The target was a bacterial ATP-dependent zinc protease. Its binding site combined a few strand residues with neighbouring loops, presenting both charged and nonpolar side chains.

Target sequence: MARRKKTPTPIGWREWIVLPDLCPTPIKVKVDTGARTSALHAFRLRVNDNGGQPYATFEIHPHQRSREDSVRVRADVIGYKRVRSSNGKAERRPVIVTTARMGDREWPIEVTLTRRQEMGYRMLLGRSAMRQAFTVNPGRSFLLGVPSEIEP

Starting binder, a 72-residue helical miniprotein: NKKLRLFKRRAKKVRKAVAVIKKGLRKFFRKAKRAAKGLGSKKAQRRVRYNKLMALNRLDDMEDYVIEQLKQ

The predicted pose of the binder on its target:
Amino acid sequence: MARRKKTPTPIGWREWIVLPDLCPTPIKVKVDTGARTSALHAFRLRVNDNGGQPYATFEIHPHQRSREDSVRVRADVIGYKRVRSSNGKAERRPVIVTTARMGDREWPIEVTLTRRQEMGYRMLLGRSAMRQAFTVNPGRSFLLGVPSEIEP
Amino acid sequence: NKKLRLFKRRAKKVRKAVAVIKKGLRKFFRKAKRAAKGLGSKKAQRRVRYNKLMALNRLDDMEDYVIEQLKQ
Repeated sequence: MARRKKTPTPIGWREWIVLPDLCPTPIKVKVDTGARTSALHAFRLRVNDNGGQPYATFEIHPHQRSREDSVRVRADVIGYKRVRSSNGKAERRPVIVTTARMGDREWPIEVTLTRRQEMGYRMLLGRSAMRQAFTVNPGRSFLLGVPSEIEP
Repeated sequence: NKKLRLFKRRAKKVRKAVAVIKKGLRKFFRKAKRAAKGLGSKKAQRRVRYNKLMALNRLDDMEDYVIEQLKQ
């Protein structure tokens, strides 16, 4: 199959993202080119890995410093990733796959689940989620606008 | 550490004040959302959602700026 060159879509250093399989409310996501894998702040995170398919249950709080519009969700855990936090301590984070929507794009991403808020953002978008799809303008925000509301 | 405790106290006051303002904005936008739905206009509904998210983001940015200034 021939691969077509695509002009990368410009995005700001932060954007609105929706995770339609998990949370219908847009989340402010910070672009983190220093991280390979995306990260999501998971509140009340519980992991079951005692047999069968491992899974996690957790809350997503889409608004900064607020519980409004929060949801409790379940997702299969596909693995774990060793990540160093800003204080230098290593931790093992469960990894899930979920659909991401930003602007006109909708695609699967791998996301680590963290129990700690990272730099005031609920979600960080890593290189694997961006690949060749985006260029980043560090002086702009929200270039893709607000994603459409998710309908049943 | 006395400096850390003072910072945390001041930061808590700022976050509480912003939370009160955010609560008022969310109440306002609930009314705007109901009005837009009553008109049956998807364009109006998208505009309300856009304005809500951008207004809340401005409060987030102001809160972050003020908290950062307290660290000095």

On the target, the strands supplied R14, W16 and K28, while the loops supplied P26, the stretch from H63 to D69, F142, V146 and E149. The binder made most of its contacts through helix 2, with helix 1 lying beside target R65 and E68. All structures and binding effects described here were computed, not measured.

## Variant 1: N57Y

N57Y rendered the binder less potent in the prediction. In helix 2, binder N57 had hydrogen-bonded to target R14 and K28 and rested against K28 and F142. With tyrosine, no reliable binding pose emerged, perhaps because the ring was too large for that space.

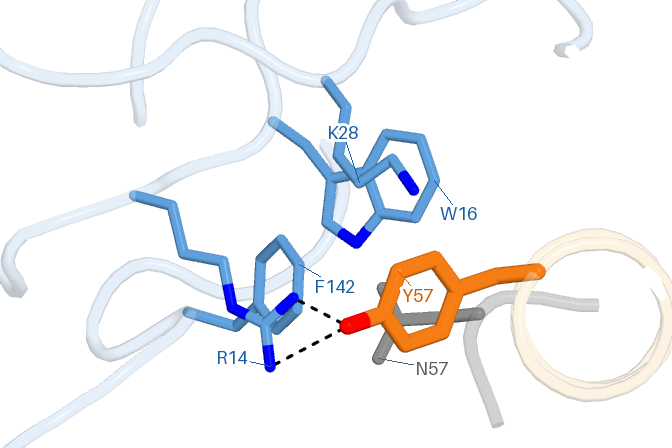
N57Y beside target R14, W16, K28 and F142, with the old side chain in gray, the new one in orange and target residues in blue. Here and below, any dashes link polar atoms that lie close in one sampled model; the discussion ignores those that don't recur across predictions.

## Variant 2: N57E

With N57E, predicted binding suffered. Glutamate might seem a natural partner for target R14 and K28, but the binder could not be placed with confidence. Its extra length, or a charge beside target F142, may have been unwelcome.

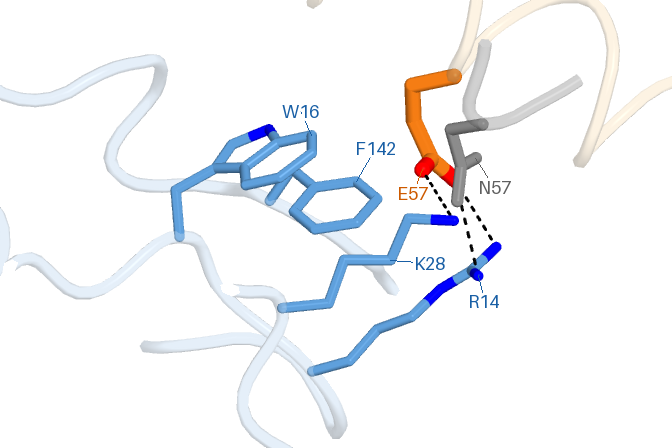
N57E with target R14, W16, K28 and F142.

## Variant 3: D60E

The computed verdict on D60E was detrimental. Binder D60, in helix 2, had formed salt bridges with target K28 and R65 while touching Q64. Glutamate kept the charge yet left the pose uncertain, suggesting that reach mattered too.

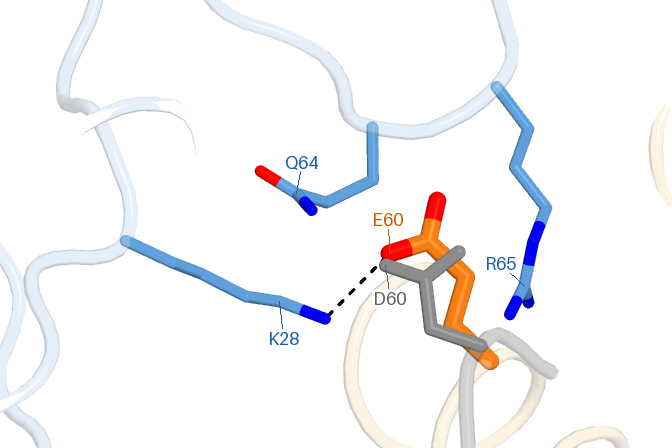
D60E with target K28, Q64 and R65.

## Variant 4: L53V

L53V made for a weaker predicted binder. In helix 2, L53 had nestled against the nonpolar target residues W16, P26 and V146. The valine variant had no dependable pose; a shorter, beta-branched side chain may have filled the patch poorly and suited the helix less.

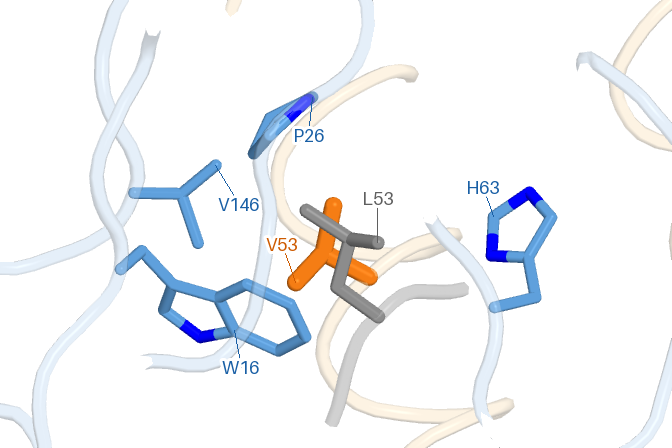
L53V with target W16, P26, H63 and V146.

## Variant 5: K22R

With K22R, modelled binding improved, and this variant replaced the start as the running best. Binder K22, in helix 1, had sat near the like charge of target R65. Arginine kept that proximity but also packed against R65, while binder D60 gained packing and a backbone hydrogen bond with the same residue. Flat guanidinium groups can stack despite their shared charge, which may explain the gain.

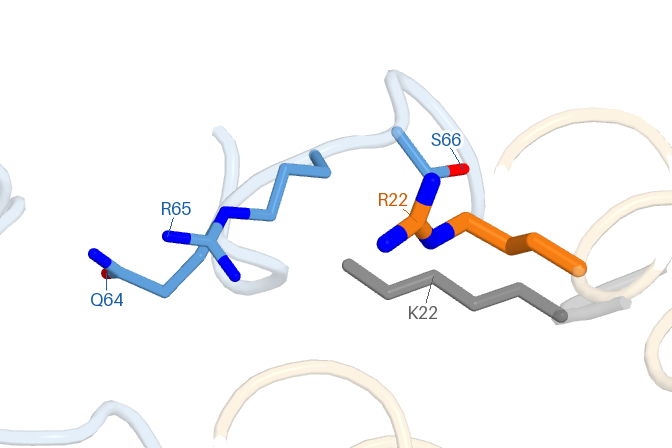
K22R with target Q64, R65 and S66.

## Variant 6: N57S

N57S was computed to be strongly detrimental. In the running best, binder N57 hydrogen-bonded to target K28 and leaned on W16 and F142. Serine yielded no trustworthy pose and was probably too short to do both jobs. With larger, charged and smaller replacements all faring worse, asparagine's particular size and neutral amide appeared to matter.

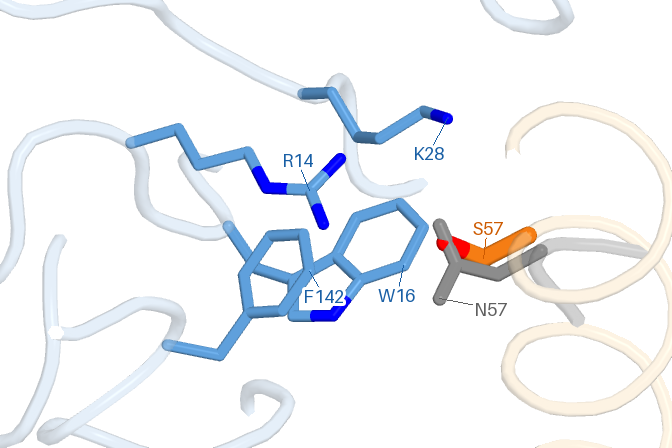
N57S with target R14, W16, K28 and F142.

## Variant 7: R26H

R26H rendered the binder far more potent in the prediction and joined K22R in the running best. Binder R26, in helix 1, had packed and formed a salt bridge with target E68. Histidine gave up the bridge, kept the packing, and added contact with target H63 and a hydrogen bond to S66.

Elsewhere, binder L56 met target H63 and binder N57 regained its hydrogen bond to target R14, although binder K52 lost its bridge to target E68 and binder D60 its packing against target R65. A compact polar ring seemed to fit this loop better than a long cation.

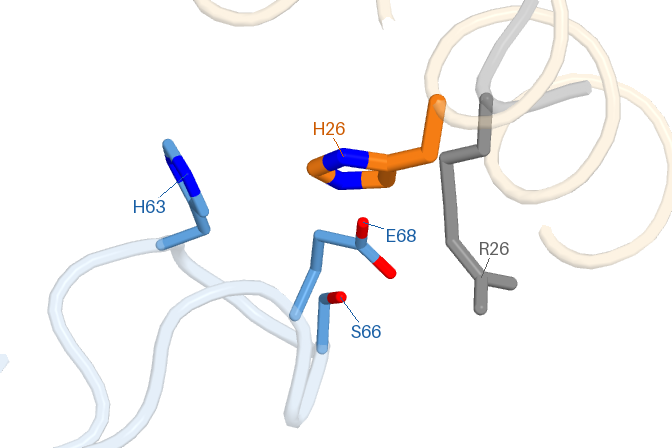
R26H with target H63, S66 and E68.

## Variant 8: L53F

In the case of L53F, predicted binding suffered badly. Phenylalanine retained leucine's contacts with target W16 and P26 but exchanged V146 for I150. Binder H26 lost its hold on target H63, S66 and E68, and new salt bridges from binder K52 and D61 to target E68 and K28, respectively, did not compensate. The bulkier ring may have eased helix 1 away from the loop.

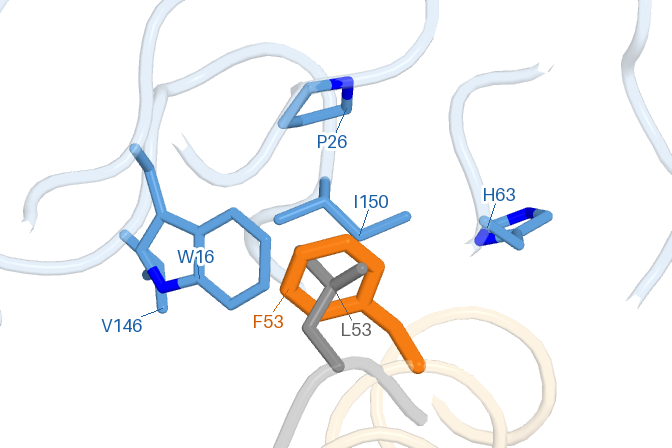
L53F with target W16, P26, H63, V146 and I150.

## Variant 9: H26N

The modelled verdict on H26N was unfavorable. Asparagine preserved the hydrogen bond to target S66 and the packing against E68, but no longer touched H63. Binder N57 also lost its bond to target R14, while binder K52 and D60 recovered the contacts they had lost with R26H. Histidine's value therefore seemed to lie partly in its ring.

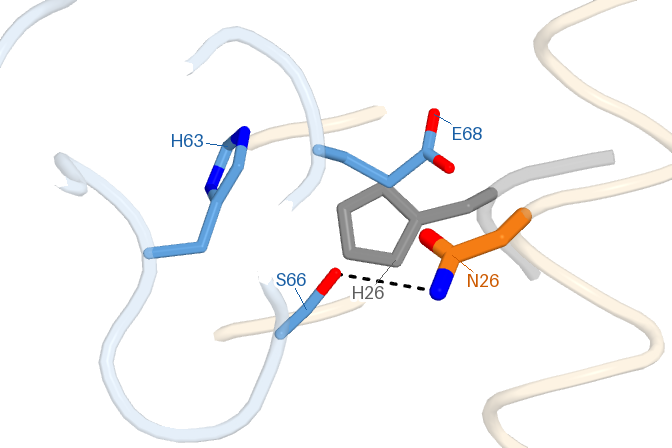
H26N with target H63, S66 and E68.

## Variant 10: R22G

R22G left the binder with much lower predicted potency. Where arginine had lain against target R65, glycine made no lasting contact, though binder H26 gained packing with target S66. Any relief from charge repulsion was apparently outweighed by lost packing or by glycine's tendency to loosen helices.

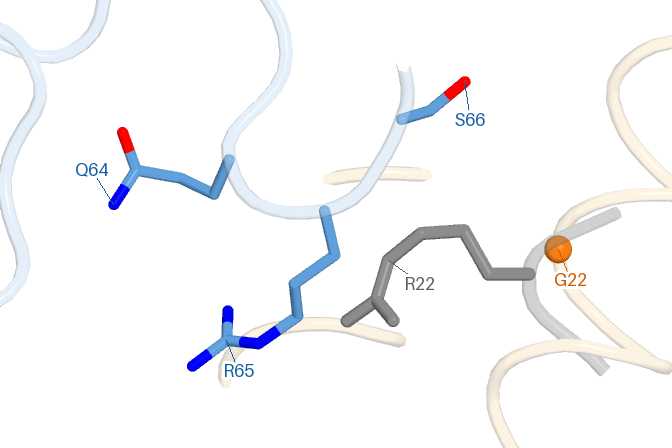
R22G with target Q64, R65 and S66.

## Variant 11: R22P

With R22P, computed binding fell sharply. Proline still touched target R65, and binder M54 lost contact with target W16. These modest changes hardly explained so large a drop; proline, lacking a backbone amide hydrogen, may have disturbed helix 1.

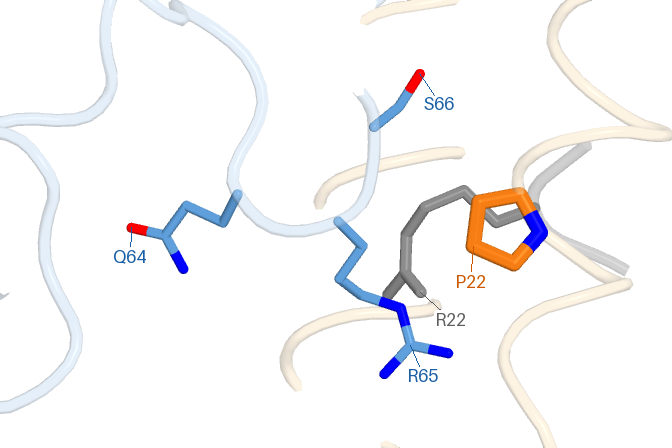
R22P with target Q64, R65 and S66.

## Variant 12: R49L

R49L was predicted to be beneficial and was carried forward with K22R/R26H. Binder R49, in helix 2, had only grazed target E149, whereas leucine settled against P26 and V146. Binder H26 gained packing with target S66, and binder M54 lost it with target W16. Leucine plausibly helped by covering more of the nonpolar patch already used by binder L53.

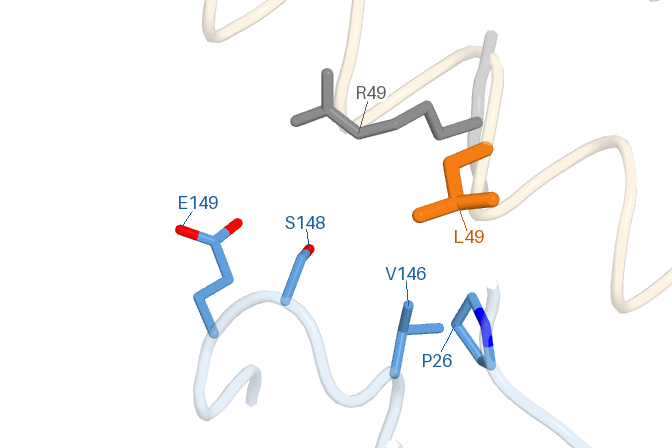
R49L with target P26, V146, S148 and E149.

## Variant 13: L53H

L53H rendered the binder neither clearly more nor less potent in the prediction, so leucine stayed. Histidine kept contact with target W16 but traded P26 and V146 for H63 and I150. Binder R46 and Y50 reached target P152 and binder M54 returned to target W16, while binder L49 left target P26. The gains and losses seemed to cancel.

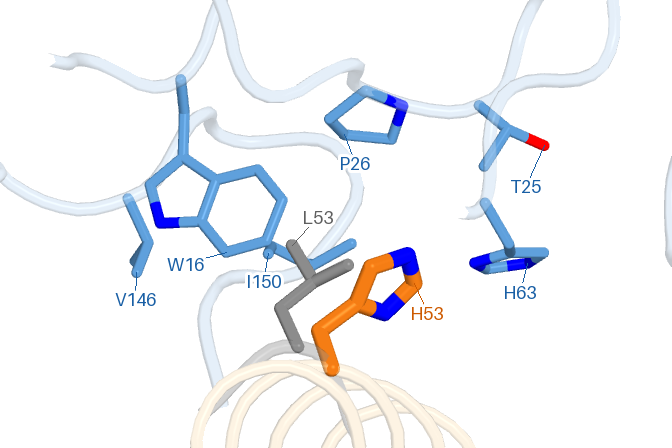
L53H with target W16, T25, P26, H63, V146 and I150.

## Variant 14: R22W

For R22W, expected binding suffered greatly. Arginine had packed against target R65, but no convincing arrangement of the complex emerged with tryptophan. Although an indole can stack on arginine, it may have been too bulky and rigid here.

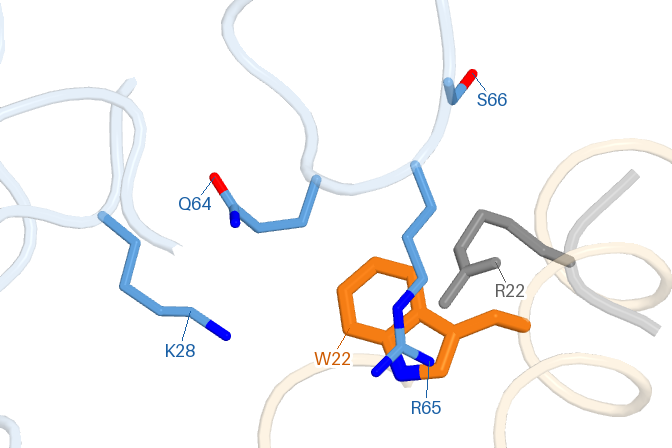
R22W with target K28, Q64, R65 and S66.

## Variant 15: R22D

The computed verdict on R22D was heavily detrimental. Aspartate replaced the like-charge pairing with a salt bridge to target R65, and both it and binder V18 packed against that residue. However, binder E63 lost its packing and D64 its bridge with target R65, and binder H26 lost its hydrogen bond to target S66. The new acid may have competed for an arginine already well served by helix 2.

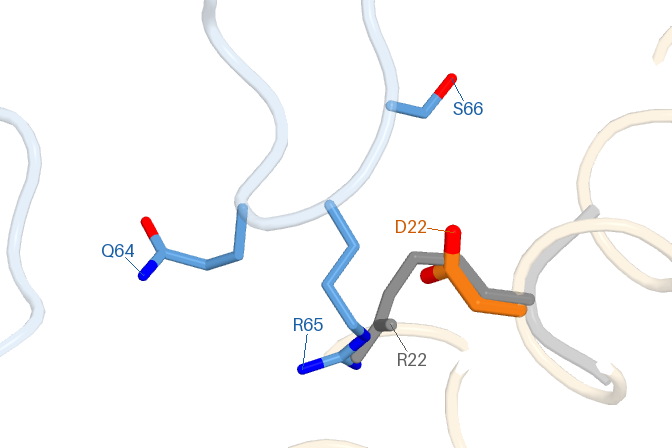
R22D with target Q64, R65 and S66.

## Variant 16: D61E

D61E made the predicted binding far weaker. Binder D61, in helix 2, had formed a salt bridge with target R14; glutamate merely brushed R14, S141 and F142, and the binder shifted. Binder R22 left target R65 for the vicinity of K28, and binder H26 lost its bond to target S66 and its packing with E68. Binder R30 and K33 picked up target E68 and D69, respectively. As at position 60, an extra methylene seemed enough to upset the fit.

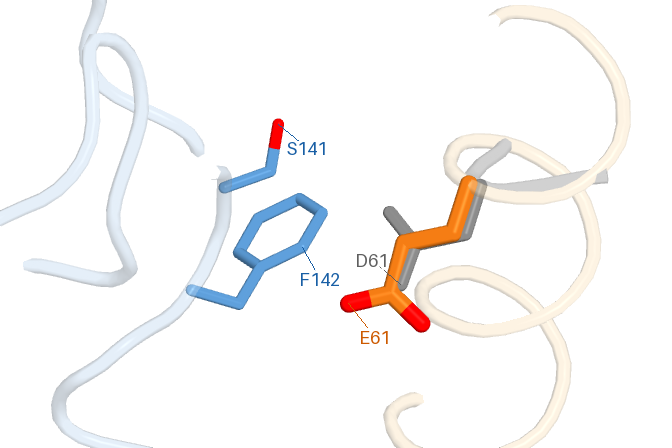
D61E with target S141 and F142, the old binder superimposed on the new pose.

## The final design and the target's preferences

The best design overall was K22R/R26H/R49L, predicted to bind far better than the start, with a confidently modelled interface.

Final sequence: NKKLRLFKRRAKKVRKAVAVIRKGLHKFFRKAKRAAKGLGSKKAQRRVLYNKLMALNRLDDMEDYVIEQLKQ

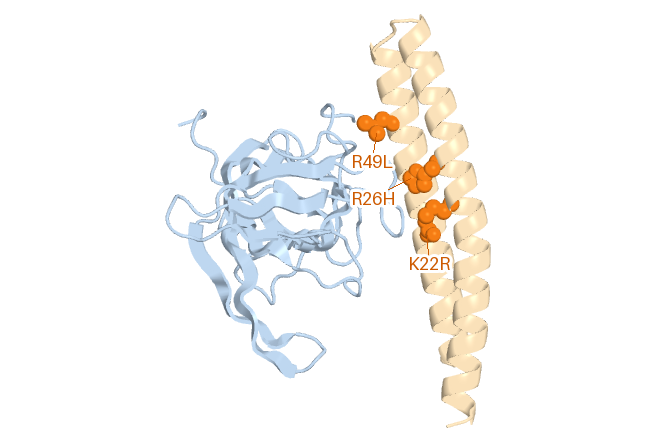
The final complex, with the target in pale blue, the binder in pale orange and side chains differing from the start as orange spheres.

On binder helix 2, the predictions favored leucines at 49 and 53 over the target's nonpolar W16, P26 and V146 patch, though histidine was tolerated at 53. They favored asparagine at 57 and short aspartates at 60 and 61 against target R14, K28 and R65. Binder E63 and D64 also paired with target R65 but were never varied. On helix 1, they favored arginine at 22 alongside target R65, and histidine at 26 against target H63, S66 and E68.

The predictions argued against lengthening the acids at 60 and 61, replacing binder N57, putting valine or phenylalanine at 53, or putting glycine, proline, tryptophan or aspartate at 22. Across this site, an opposite charge alone was a poor guide, and side-chain length and shape appeared to count for more.